# Side-chain swaps in a minibinder against a VOC family protein

The target is a VOC family protein from Pseudomonadota, possibly a single domain of it.

Target sequence: MSLSVLLFCTDLEQTRRFYSEILGFDVVDLNTSSFRAIKGRATDSFGGGSQITSKSASHILFTSQDLWRTAPQLSGTIYLTIDDIDDYFRAVKEHVNIAWTLQDMPYGTREFAIRDCNGYYLAFVQGDA

The site consists largely of β-strands, including the target's Ser2 to Leu7 segment, Ser34 and Leu61, with neighbouring loops that bear Leu67 and Trp68.

Starting 63-residue binder: GRPLTDKEKLRELARYLKENDEVVVPMPEGRPIVLSSNSKPDDFTDEELKAAAVVYDLLVANQ

Structure prediction before any mutation:
């Protein structure tokens, strides 16, 4: 069983390298125009996001097939629950566009967010021990 | 055989997905759609069916 989200990207190889090399996701090709990106314990819960991200994605599916005939865009934030968020933030913060820095939110989570190489917002949230 | 229509691809995708599998597809306009084993073509617009057909191509046609 899985929860996946399908996202468009214009440069498949740039996106693949960003997710595998910069963000440290496990990347599995699906075909010549698509791949699946998986972050460890990223499957557990959703936070935030009013329009499209009511649950944490287990997998992100990227395709360069331009179904929408628009630039990559998303009206919400993808939330990913991870372990050891402080260590992860230190590992990636100098290499990514930070949307909001690592902080304790008023609603009780510890989180930070980035914009990926396509402009999508990803929020990383500290999971329970 | 002939190529599957978008509706036929959605039906095959729904058969492929397990009971608790979900695929979320953001749409340029409107709300995201959620594809599952309970998805039926009549619940979706033509544009949403095109997006579902891509999910079929990615997950089912590559088996």
């Amino acid at each position: 069983m899985s929860l996946s989200v399908l996202l468009f990207c214009t440069d498949l190889e740039q996106t693949r390298r960003f997710y595998s090399e910069i963000l440290g996701f496990d990347v599995v090709d699906l075909n010549t125009s698509s791949f699946r990106a998986i972050k460890g314990r990223a499957t557990d819960s959703f936070g935030g996001g009013s329009q499209i991200t009511s649950k944490s994605a287990s997998h992100i599916l990227f395709t360069s097939q331009d179904l929408w005939r628009t630039a990559p865009q998303l009206s919400g934030t993808i939330y990913l629950t991870i372990d050891d968020i402080d260590d992860y933030f230190r590992a990636v913060k100098e290499h990514v566009n930070i949307a909001w820095t690592l902080q304790d939110m008023p609603y009780g989570t510890r989180e930070f967010a980035i914009r990926d190489c396509n402009g999508y917002y990803l929020a990383f949230v500290q999971g329970d021990a | 055989g002939r190529p599957l229509t978008d509706k036929e691809k959605l039906r095959e995708l729904a058969r492929y997905l397990k009971e608790n599998d979900e695929v979320v597809v953001p749409m340029p306009e409107g709300r995201p759609i959620v594809l599952s084993s309970n998805s039926k073509p009549d619940d979706f617009t033509d544009e949403e069916l095109k997006a579902a057909a891509v999910v079929y191509d990615l997950l089912v046609a590559n088996q």

All structures here are modelled, so every effect on binding is a prediction and not a measurement. Each round alters the parent, meaning the best design so far, and is compared with it.

## 1. Lys50Leu

Lys50, in the binder's second helix, only grazes target Leu67. With leucine in its place, predicted affinity is essentially unchanged, and the parent stays. Leu50 does rest against Leu67, but this extra nonpolar contact appears to add little.

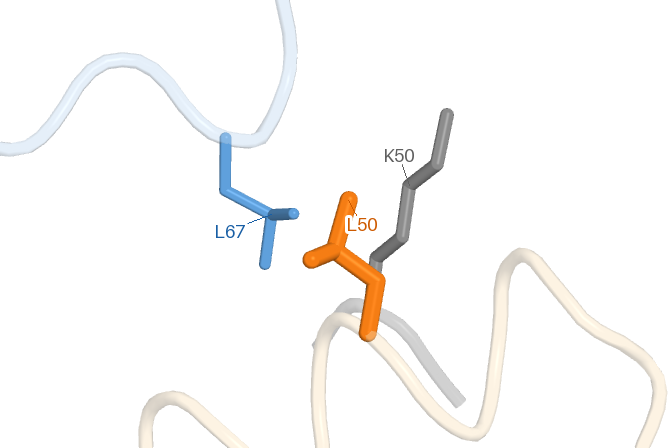
Lys50Leu beside target Leu67, with the old side chain gray, the new one orange and the target blue. Here and below, any dashes link polar atoms that lie close in one sampled model; some don't hold up in repeat predictions, and the text doesn't count them.

## 2. Leu58His

Leu58, further along that helix, lies against target Ser34. Histidine lowers predicted affinity and is dropped. The variant has no reliable bound pose, so its contacts are unknown; a polar ring may be a poor substitute for a close-fitting aliphatic side chain.

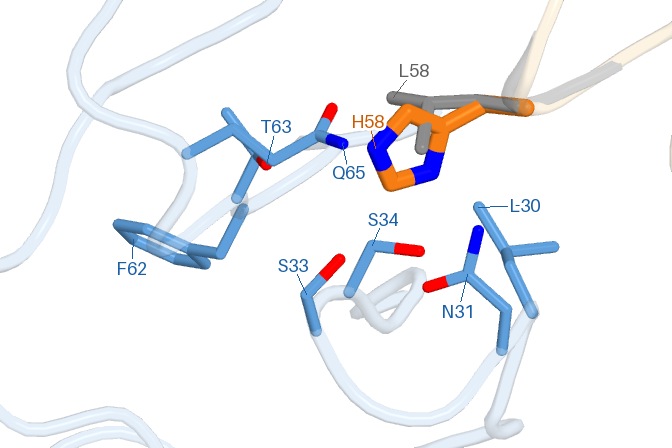
Leu58His laid onto the parent's pose, near target Leu30, Ser34 and Thr63.

## 3. Val23Pro

Val23, in the binder's first strand, touches target Ser4. Predicted affinity is lower with proline, so valine stays. No dependable pose emerges. The flanking binder residues Glu22 and Val24 pair with the target's backbone, and proline's constrained ring probably distorts this strand.

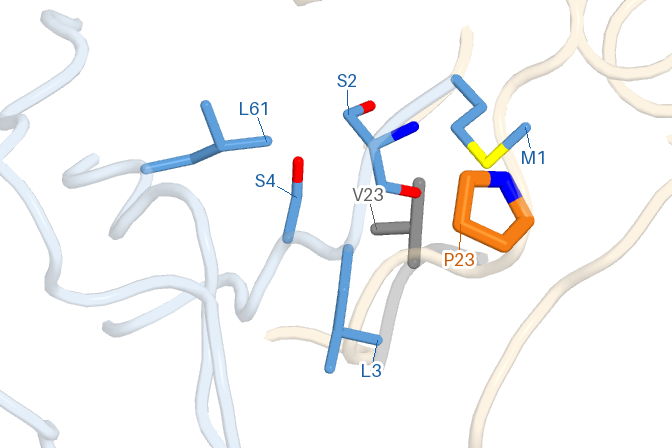
Val23Pro laid onto the parent's pose, near target Met1 to Ser4 and Leu61.

## 4. Val24Met and Val54Asn

Binder Val24 makes backbone hydrogen bonds with target Ser4 and Leu6 and touches Val5, while Val54, in the second helix, meets target Leu67. Together the swaps give lower predicted affinity, and neither is kept. The variant cannot be placed with confidence. Losing a strand-favouring valine or putting an amide beside leucine could each be responsible.

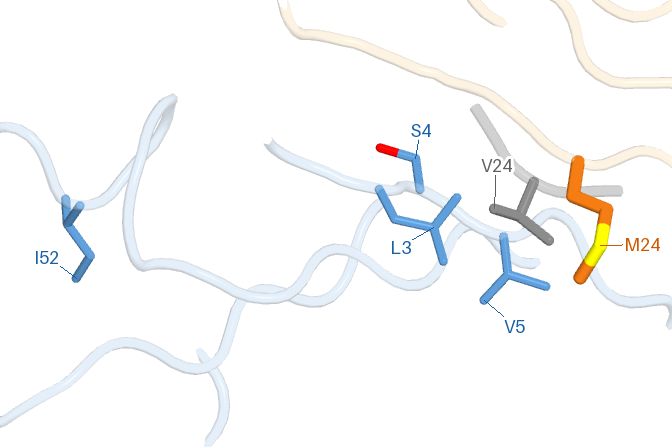
Val24Met with target Leu3, Ser4, Val5 and Ile52.

## 5. Val54Phe

Binder Val54, which contacts target Leu67, now changes alone. Predicted affinity is much higher, and this variant becomes the parent. Phe54 keeps Leu67 and also reaches target Leu6, Thr63 and Gln65, while binder Val25 gains contact with target Trp68. The ring likely fills a space between strand and loop that valine is too short to occupy.

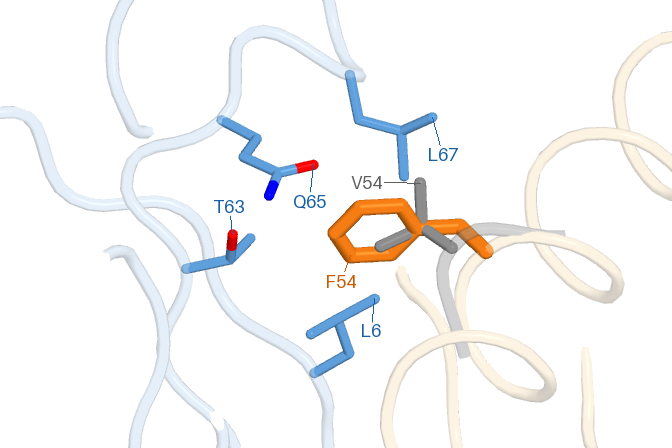
Val54Phe among target Leu6, Thr63, Gln65 and Leu67.

## 6. Asp46Glu and Ala51Leu

Both positions lie in the second helix, where Asp46 has no lasting target contact and Ala51 touches target Trp68. The pair yields higher predicted affinity, and both are carried forward. Glu46 remains unengaged, whereas Leu51 settles against target Leu67. Binder Pro26 gains contact with target Leu7, and binder Val24 loses target Val5. Added nonpolar packing by Leu51 is a plausible cause, but this round does not separate the swaps.

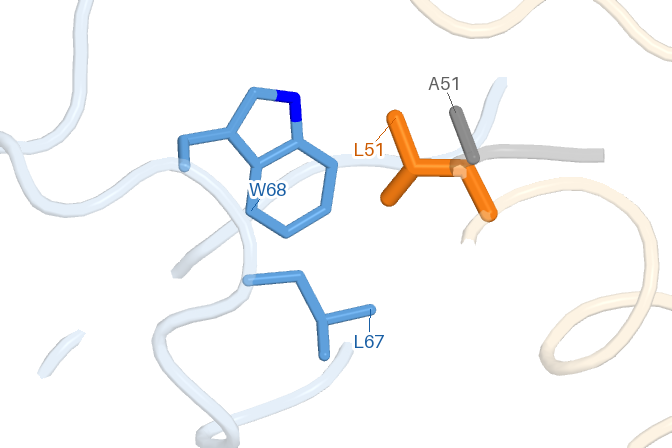
Ala51Leu beside target Leu67 and Trp68.

## 7. Glu22Pro and Phe54His

Glu22, in the first strand, pairs with the backbone of target Ser2 and Ser4; binder Phe54 sits among target Leu6, Thr63, Gln65 and Leu67. Predicted affinity is much lower, and the parent stands. Pro22, lacking an amide hydrogen, keeps only the Ser4 pairing, and His54 touches only Leu67. Binder Asn20 loses target Met1, and binder Asp21 trades its hydrogen bond to Ser2 for simple contact. Binder Leu58 also loses target Leu30, though binder Met27 gains target Trp68. Either swap could contribute to the decline.

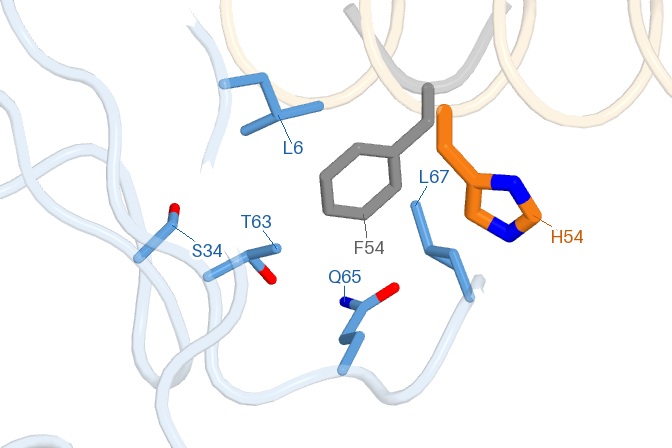
Phe54His, one of this round's swaps, with target Leu6, Ser34, Thr63, Gln65 and Leu67.

## 8. Phe54His

Here Phe54, with the same target neighbours, is replaced on its own. The result is again much lower predicted affinity, so phenylalanine stays. His54 hydrogen-bonds to target Gln65 and touches it and Leu67, but gives up Leu6 and Thr63; binder Leu58 again loses target Leu30. The new hydrogen bond apparently cannot replace the packing of a larger, nonpolar ring.

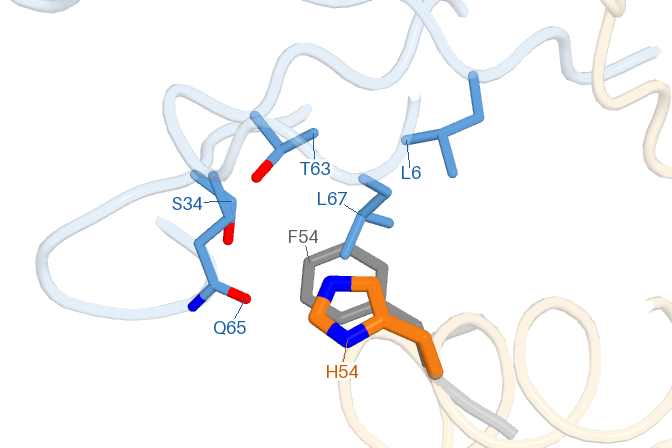
Phe54His alone, with target Leu6, Ser34, Thr63, Gln65 and Leu67.

## 9. Leu59Trp

Leu59, late in the second helix, rests on target Leu61. Tryptophan makes predicted affinity much lower and is discarded. Without a trustworthy pose the cause is uncertain, but the indole may be too bulky for this spot.

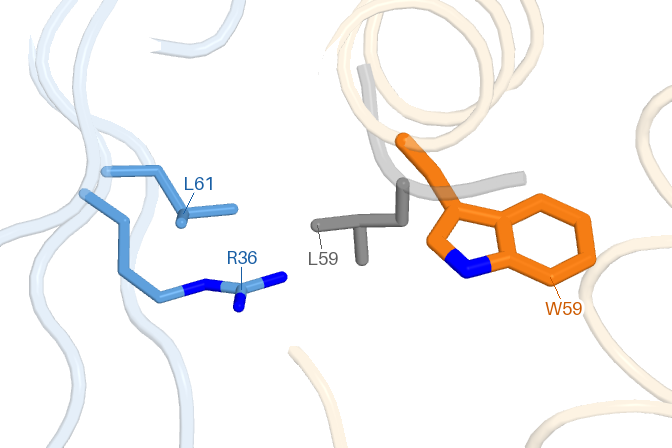
Leu59Trp laid onto the parent's pose, beside target Arg36 and Leu61.

## 10. Asn62Ser

Asn62, in the binder's terminal loop, hydrogen-bonds to the backbone of target Leu30. Predicted affinity holds about level, and the parent is retained. The shorter Ser62 merely brushes Leu30, suggesting that this hydrogen bond contributes little.

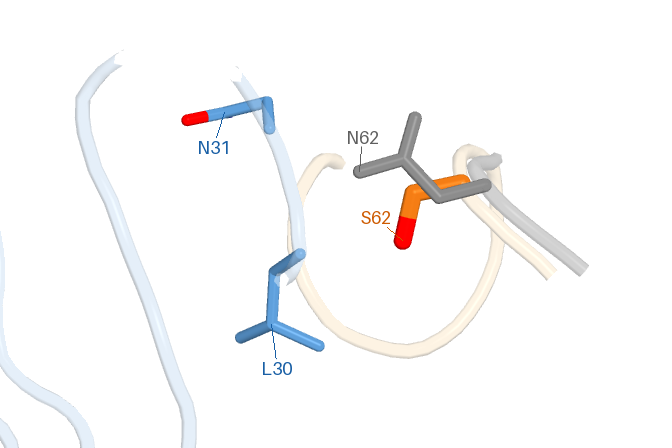
Asn62Ser near target Leu30 and Asn31.

## 11. Ser37Ala

Ser37 lies in a binder loop with no persistent target contact. Alanine leaves predicted affinity about the same and is not adopted. It makes no steady contact either, which probably explains the indifference.

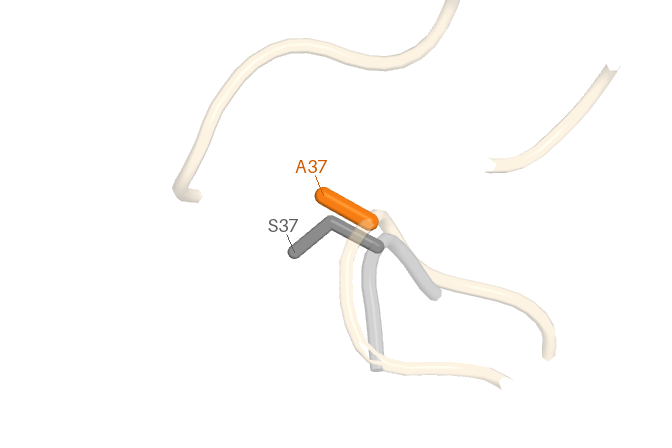
Ser37Ala, with no target residue close enough to draw.

## 12. Glu29Gly

Glu29 is another binder loop residue without a regular partner on the target. Predicted affinity scarcely moves, and the parent stays. Gly29 is likewise unengaged, so the lost charge and added flexibility seem unimportant here.

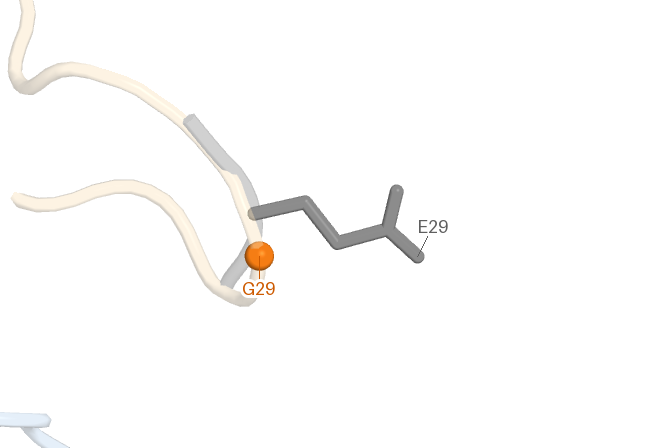
Glu29Gly, with the parent laid onto the new pose and no target residue close enough to draw.

## 13. Leu59Asn

This round returns to binder Leu59 and its contact with target Leu61. Predicted affinity is much lower with asparagine, and leucine remains. Asn59 hydrogen-bonds to target Arg36 but no longer lies against Leu61. Taken with the tryptophan result, this suggests that the position needs both nonpolar character and moderate size.

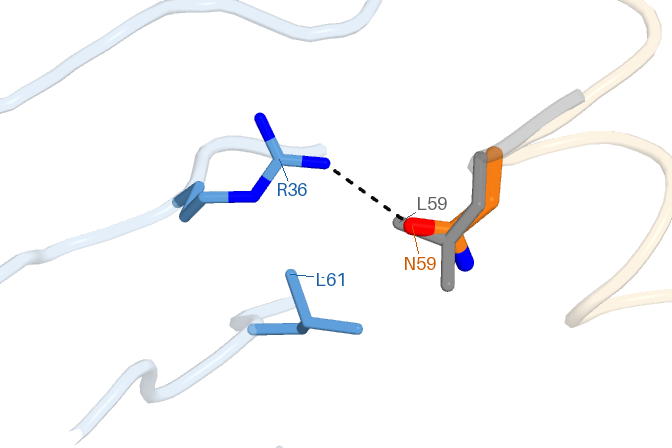
Leu59Asn beside target Arg36 and Leu61.

## 14. Ala61Lys and Asn62Ser

In the binder's terminal loop, Ala61 has no stable target contact and Asn62 bonds to the backbone of target Leu30. The pair produces no appreciable change in predicted affinity and is not kept. Lys61 finds no steady partner and Ser62 again only skims Leu30, consistent with a tolerant chain end.

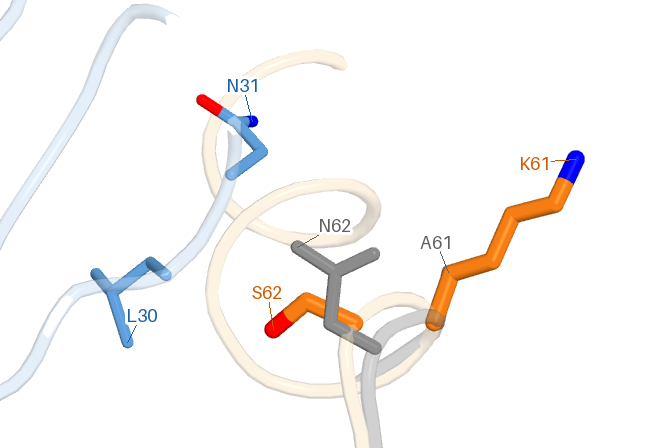
Ala61Lys and Asn62Ser near target Leu30 and Asn31.

## 15. Leu51Val

Leu51, in the second helix, leans on target Leu67. Predicted affinity is similar with valine, and the parent keeps leucine. Val51 has no sustained target contact, so the Leu67 contact seems dispensable. The contacts at this position therefore do not readily explain the gain in round 6.

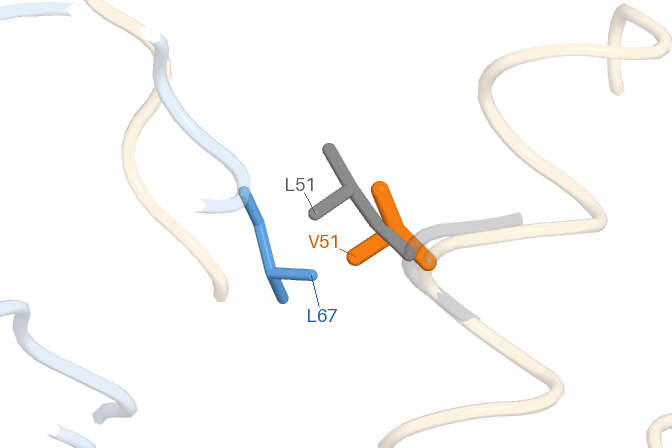
Leu51Val beside target Leu67.

## 16. Pro32Phe

Pro32, in the binder's second strand, makes no consistent contact with the target. Phenylalanine gives higher predicted affinity and is kept. Phe32 reaches target Ile52, and binder Val24 regains target Val5. Meanwhile, binder Val25 and Pro28 lose target Trp68, and binder Pro26 loses target Leu7. The new hydrophobic contact may outweigh these losses, and removing proline may also suit the strand.

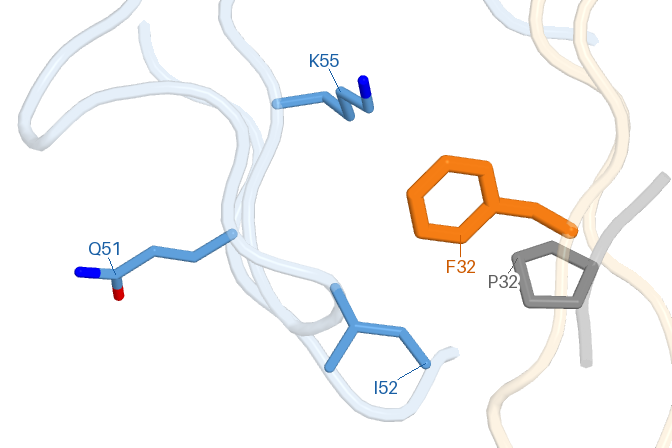
Pro32Phe near target Gln51, Ile52 and Lys55.

## Final design and target preferences

The best design carries Pro32Phe, Asp46Glu, Ala51Leu and Val54Phe. Its predicted affinity is much higher than that of the starting binder, and its interface is modelled with confidence.

Final sequence: GRPLTDKEKLRELARYLKENDEVVVPMPEGRFIVLSSNSKPDDFTEEELKLAAFVYDLLVANQ

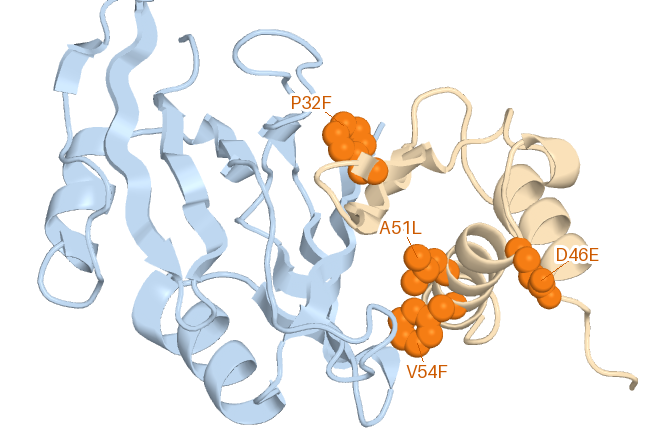
The final complex, with the target pale blue, the binder pale orange and side chains that differ from the start as orange spheres.

The predictions favor a binder whose first strand, through Glu22 and Val24, pairs with the backbone of target Ser2, Ser4 and Leu6, while its second helix supplies nonpolar side chains. Binder position 54 does best with a large hydrophobic ring that spans target Leu6, Thr63, Gln65 and Leu67. Leucine is preferred at 58, against target Leu30 and Ser34, and at 59, against target Leu61. Phenylalanine at 32 extends the interface to target Ile52. Binder positions 29, 37, 50, 61 and 62 tolerate the swaps tried, and 51 accepts leucine or valine.

The predictions disfavor proline in the pairing strand, most clearly at 23, as well as tryptophan at 59 and polar replacements at 54, 58 or 59, even where one offers a new hydrogen bond.